The target is UPF0102 protein FD137_992, from Spirochaetota, and the site spans helices, strands and nearby loops.

Target sequence: MGREGESEVADILRAEGWTVVARNFRSSRGEIDLIAIRGDEIIFVEVKRWRRYDEAELFRAINGQKIRKIIETSKLFLSKYRQYNGKRIRYDVMFLSSDSSPRRYEGAFDDTV

The starting binder is an antibody Fv: VH: QVQLVQSGAEVKKPGSSVKVSCKASGGSFSDSSYSWVRQAPGQGLEYLGYIIPRLDMTNYNEKFKGRVTITADKSTSTAYMELSSLRSEDTAVYYCARSEHKYIPLYTAMDVWGQGTMVTVSS VL: DVVMTQSPLSLPVTLGQPASISCRSSQSLLGDDGNNYLNWFQQRPGQSPRRLIYKASNRDSGVPDRFSGSGSGTDFTLKISRVEAEDVGVYYCMQFFKSPYTFGQGTKLEIK

H: and L: mark the binder's heavy and light chains, and target residues have no prefix. Numbering is sequential along each chain. Every structure and outcome here comes from prediction, not measurement.

The starting design surrounds the acidic E55, leans against R60, and covers the nonpolar F59, F95 and Y105. Each mutant is built from, and compared with, the template: the best design so far.

What's the likely effect of H:Y50->W with H:Y107->I? A predicted loss in binding. Both tyrosines hydrogen-bond to E55, H:Y50 through the target's backbone. Removing their hydroxyls may matter, but the mutant cannot be placed reliably, so its contacts are unknown.

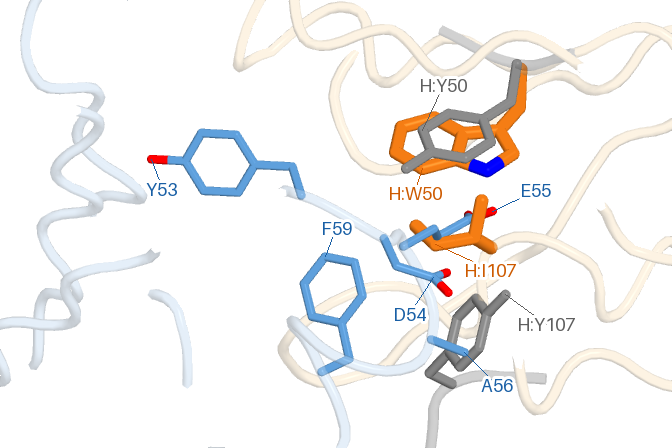
H:Y50->W and H:Y107->I overlaid on the template's pose near E55 and F59, with old side chains gray, new ones orange and target residues blue. Only one of the repeated predictions is pictured each time, with dashes for its possible hydrogen bonds; the text follows the consensus of the predictions, so the two can differ.

Do H:M110->L and L:F97->Y make a better binder? No, predicted binding stays about the same. H:110 makes no lasting contact either way, and tyrosine at L:97 keeps phenylalanine's packing and backbone hydrogen bond with R60. Neither substitution is kept.

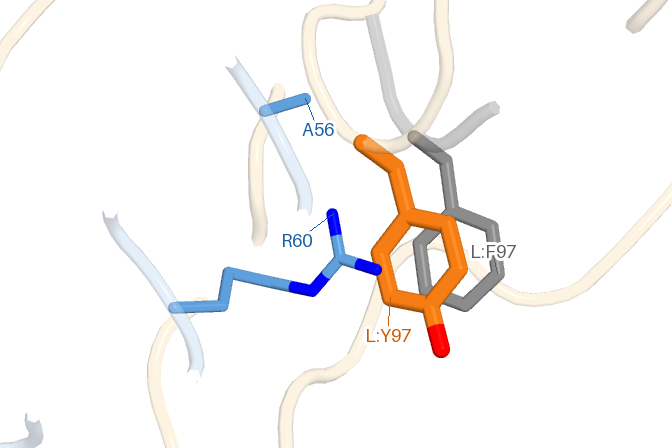
L:F97->Y beside A56 and R60.

Tighter, looser or the same with H:L55->Y, H:H101->G, H:Y103->R and L:Y37->A? Much looser, the prediction says. The original residues touch the F95/R103/Y105 patch, E55 and F59, D110, and R60, respectively. With all four changed and no trustworthy pose, none can be singled out.

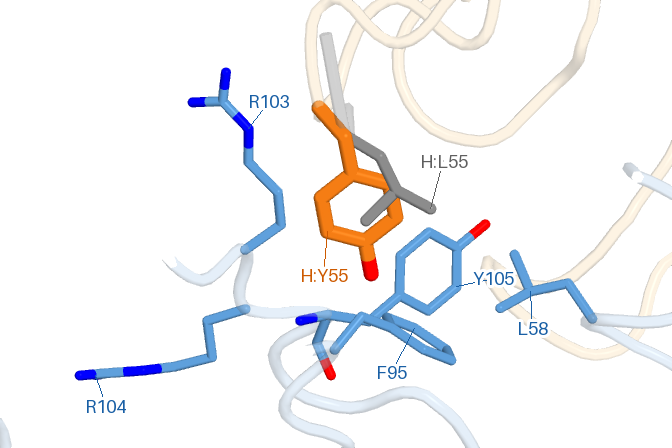
H:L55->Y overlaid on the template's pose near F95, R103 and Y105.

If we introduce H:R54->V, H:L55->I, H:H101->W and L:Y101->N, should the binder improve? No, expect a steep decline. In the template, the first two rest on Y105 and the others hydrogen-bond to E55. The mutant's placement is uncertain, perhaps because both patches are disturbed together.

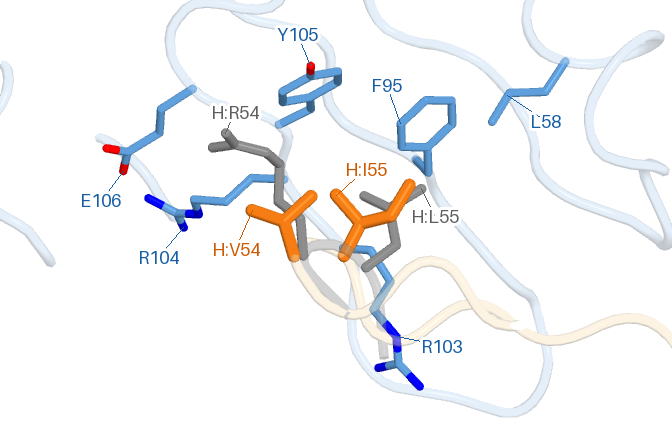
H:L55->I and H:R54->V beside F95, R103 and Y105.

Do H:Y107->T and L:S99->T leave binding intact? Yes, essentially untouched in the prediction. The small H:T107 gives up tyrosine's contacts with E55, A56 and F59, while L:T99 adds a hydrogen bond to D54. The pose shifts, and new packing on Y105 and I67 may compensate. The template stays.

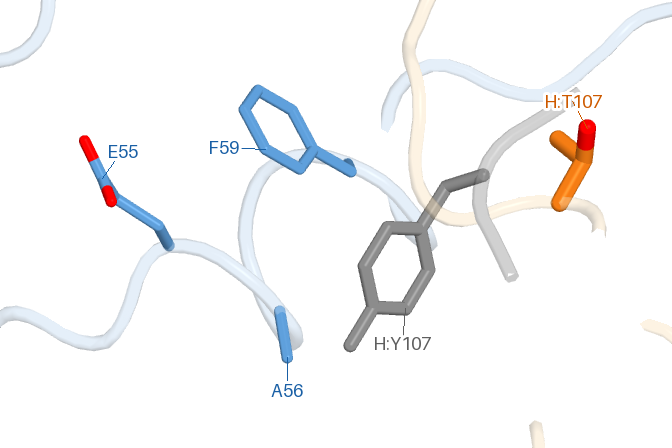
H:Y107->T beside E55, A56 and F59.

What's the likely effect of H:K102->R, H:Y103->F, L:Y37->F and L:F96->Y? Likely no real change. H:F103 leaves D110 and only grazes the target, while H:102 and L:96 remain peripheral. L:F37 still lies against R60, suggesting the hydroxyl is dispensable there. None carries forward.

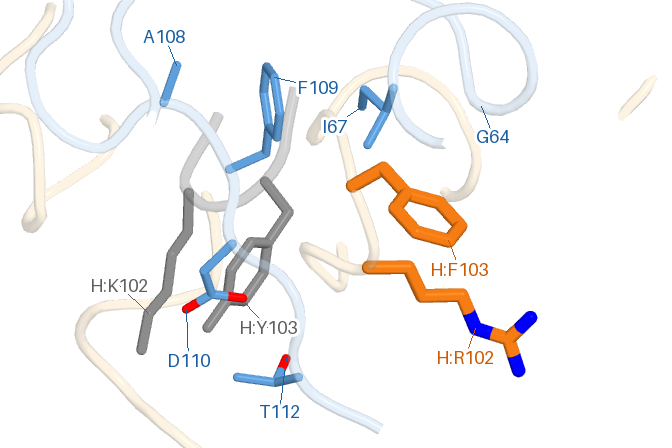
H:Y103->F and H:K102->R near A108, F109 and D110.

Do H:S30->M, H:L55->E, H:H101->I and L:F97->E improve binding? No, it is predicted to be far worse. H:S30 has no steady contact, but H:H101 hydrogen-bonds to E55, and the glutamates replace nonpolar residues lying against F95 and R60. Lost packing could outweigh any attraction to nearby arginines, though no dependable pose confirms it.

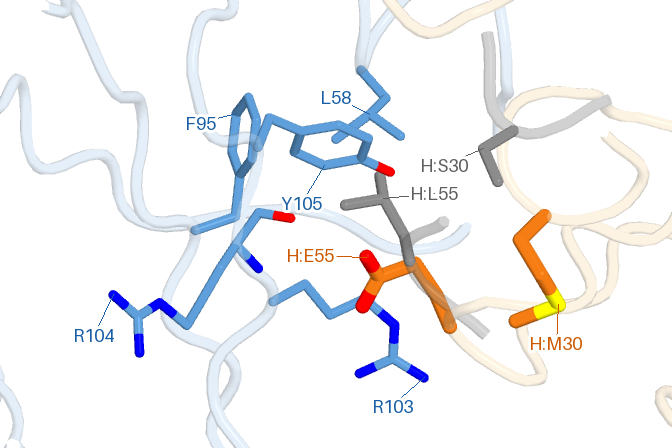
H:L55->E and H:S30->M, with F95, R103 and Y105.

What's the verdict on H:D56->S with H:H101->E? Much looser predicted binding. H:D56 only brushes R103, whereas H:H101 touches both E55 and F59. A glutamate there might repel E55, but the mutant's arrangement is unresolved.

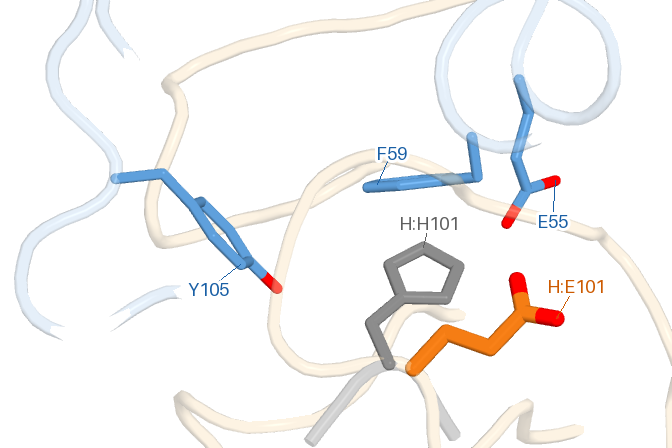
H:H101->E overlaid on the template's pose near E55, F59 and Y105.

Should we expect H:R54->W with L:F97->Y to help? No, expect no meaningful change. Tryptophan reaches beyond Y105 to F95 and R103, but neighboring H:L55 loses Y105, so the packing may simply be redistributed. L:Y97 again preserves the R60 contacts, and the template stands.

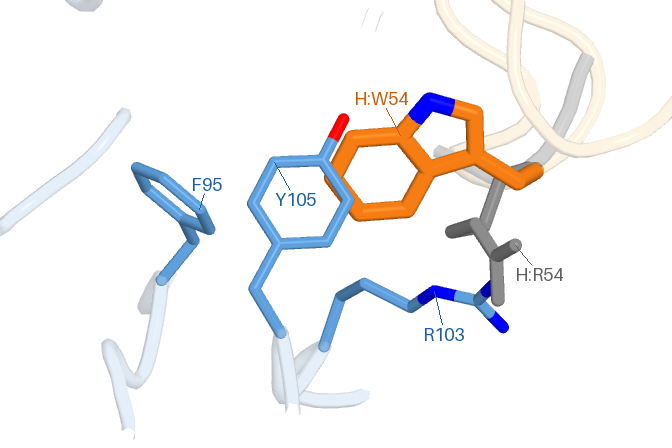
H:R54->W near F95, R103 and Y105, with the earlier binder overlaid on the new pose.

Do H:Y50->R and L:F97->Y leave binding intact? Yes, and they improve it greatly in the prediction. H:R50 replaces tyrosine's packing and hydrogen bond to the E55 backbone with a salt bridge to that acid. L:Y97 adds a hydrogen bond to R60. H:N59 now touches E55, although H:S33, H:I52 and H:Y107 each lose an interaction with it.

Since L:F97->Y brings no gain in the earlier pairings, the complementary charge probably drives this one, though the two may cooperate. This mutant becomes the template.

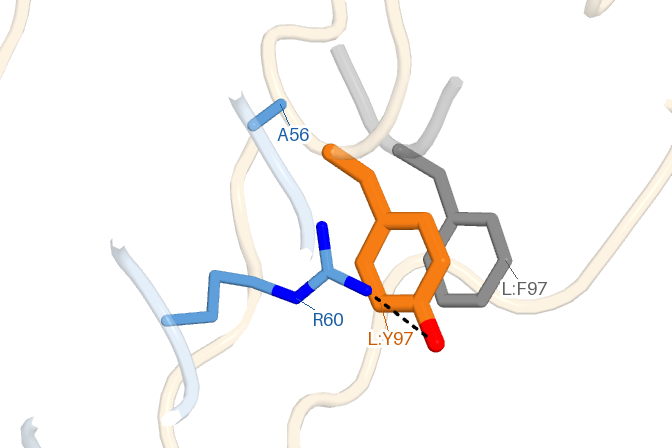
L:F97->Y with A56 and R60.

What's the likely effect of H:D56->E with L:Y97->R? A large predicted loss in binding. H:D56 hardly meets R103, but L:Y97 both lies against R60 and hydrogen-bonds to it. Trading that ring for a like charge is the stronger suspect, although no reliable pose emerges.

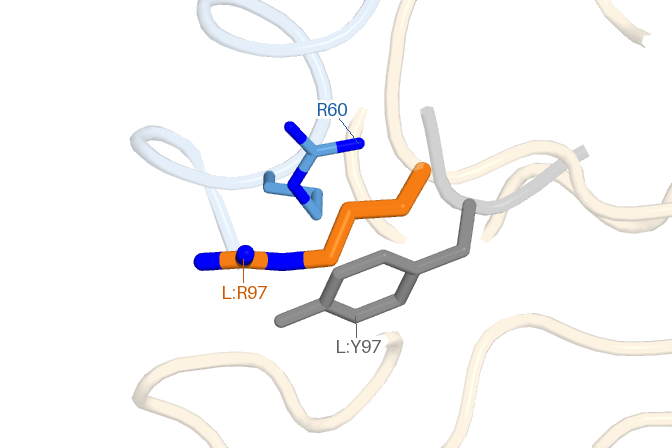
L:Y97->R beside R60.

Do H:L55->Q, H:Y103->T, L:Y97->H and L:K98->M make a better binder? No, computed binding is much weaker. L:K98 is marginal, but the others cover R103 and Y105, F109 and D110, and R60. Smaller or more polar replacements may cover these poorly; their actual contacts are uncertain.

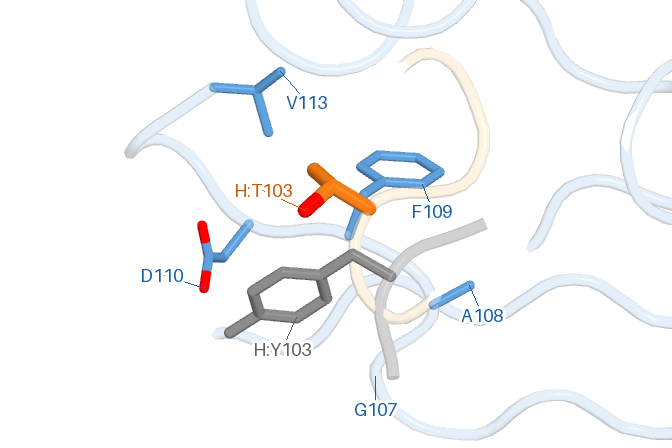
H:Y103->T near A108, F109 and D110.

Tighter, looser or the same with H:R50->Y and H:P105->K? Far looser, as modelled. The restored tyrosine returns to the E55 backbone, and both the salt bridge and L:Y97's extra hydrogen bond to R60 disappear. Lysine keeps proline's contact with I67 and reaches V113, but its charge may suit those nonpolar neighbors badly.

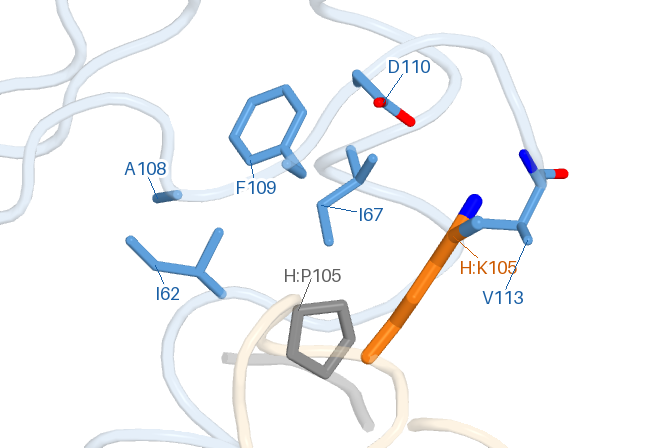
H:P105->K near I67, F109 and V113.

If we introduce H:R50->H, H:R54->L, H:T58->R and L:F96->M, should binding improve? No, expect a sharp decline. Histidine hydrogen-bonds to E55 without a salt bridge, and leucine retains Y105 but drops arginine's bond to the E106 backbone. L:Y97's extra bond goes too. These losses seem likelier causes than H:58 and L:96, which sit at the fringe.

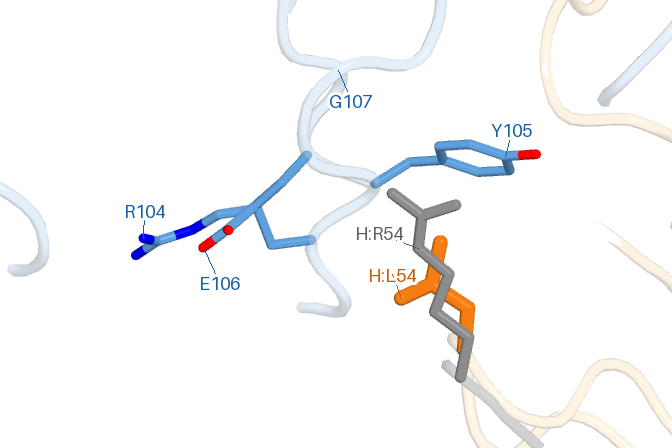
H:R54->L beside Y105, E106 and G107.

Do H:Y34->F, H:R50->Y, H:S99->D and H:P105->Y leave binding intact? No, they are predicted to impair it. H:34 and H:99 make no lasting contact before or after. H:Y105 spreads from I67 onto F109 and V113, but that apparently fails to offset losing the E55 salt bridge and L:Y97's extra bond.

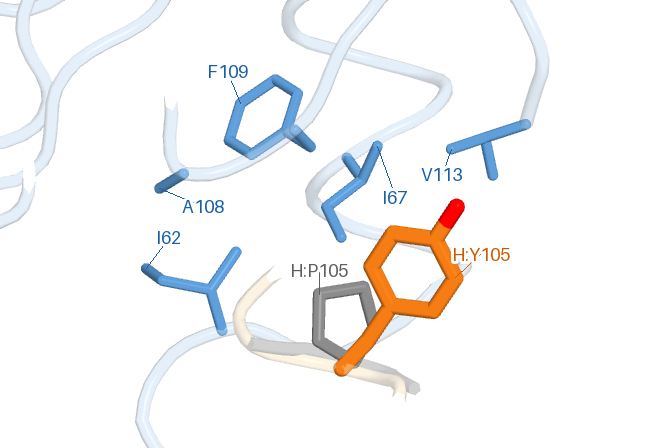
H:P105->Y near I67, F109 and V113.

What's the likely effect of H:R50->Q, H:I52->T, H:Y103->R and L:Y97->R? Binding is predicted to weaken. Glutamine offers E55 a neutral hydrogen bond in place of the salt bridge, and threonine loses F59. H:R103 exchanges F109 and D110 for a hydrogen bond to T112, while L:R97 puts positive charge beside R60. Any of these could contribute.

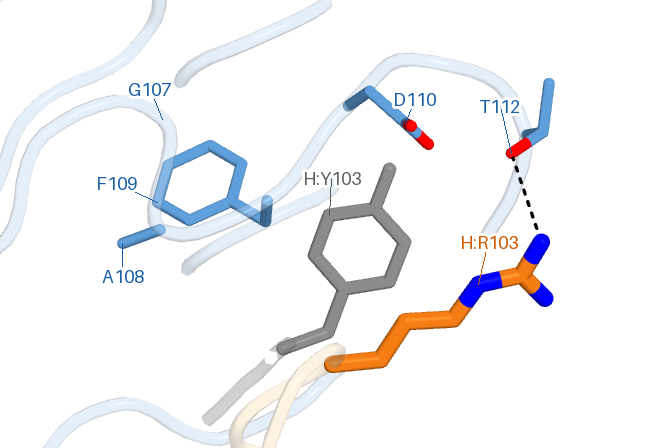
H:Y103->R near F109, D110 and T112.

Do H:P53->L, H:S99->Y, H:P105->Y and H:L106->E make a better binder? Yes, predicted binding goes up, and all four are kept. Only H:Y105 steadily touches the target, resting on F109 where proline met I67. Elsewhere, H:M57 gains L58, and H:Y103 gains A108 and a backbone hydrogen bond to Y105.

Replacing two prolines may let the loops settle differently, but no substitution is tested alone. H:R50's salt bridge and L:Y97's extra bond both vanish despite the gain, so those bonds cannot fully explain the earlier outcomes.

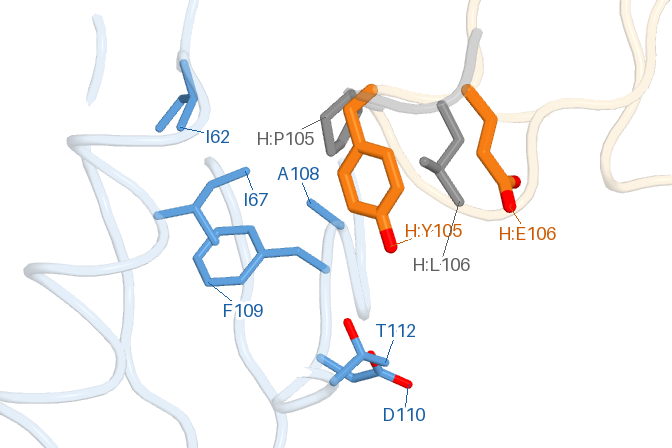
H:P105->Y and H:L106->E, with I67, F109 and D110.

This last mutant is the best overall, with a confidently modelled interface and far better predicted binding than the start. It carries H:Y50->R, H:P53->L, H:S99->Y, H:P105->Y, H:L106->E and L:F97->Y.

Final sequence: VH: QVQLVQSGAEVKKPGSSVKVSCKASGGSFSDSSYSWVRQAPGQGLEYLGRIILRLDMTNYNEKFKGRVTITADKSTSTAYMELSSLRSEDTAVYYCARYEHKYIYEYTAMDVWGQGTMVTVSS VL: DVVMTQSPLSLPVTLGQPASISCRSSQSLLGDDGNNYLNWFQQRPGQSPRRLIYKASNRDSGVPDRFSGSGSGTDFTLKISRVEAEDVGVYYCMQFYKSPYTFGQGTKLEIK

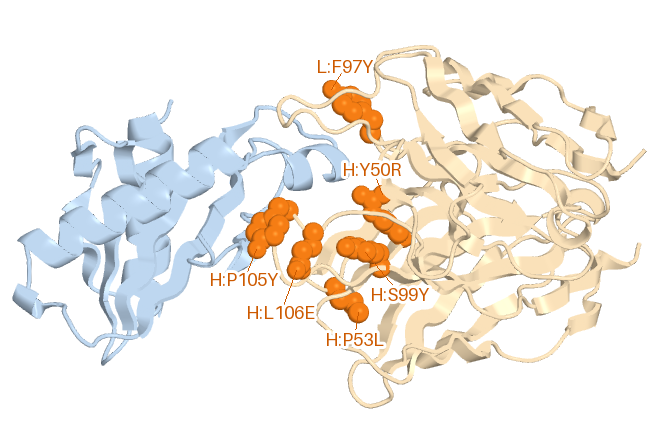
The final complex, with the target pale blue, the binder pale orange and side chains that differ from the start as orange spheres.

So what does this target want? The predictions favor nonpolar and aromatic cover: H:L55 and H:I104 on F95 and Y105, tyrosines at H:103 and H:105 on F109, and H:I52 and H:H101 on F59. Against R60, they favor phenylalanine or tyrosine at L:37 and L:97. At the acidic edge, they favor a small polar L:99 by D54, H:N59 hydrogen-bonding to E55, and arginine at H:50, even though its salt bridge does not persist. H:107 appears more forgiving.

The things to avoid are inferred from combined substitutions: replacing H:H101 or H:R50, making H:55 polar or charged, and putting a charge in place of the ring at L:97.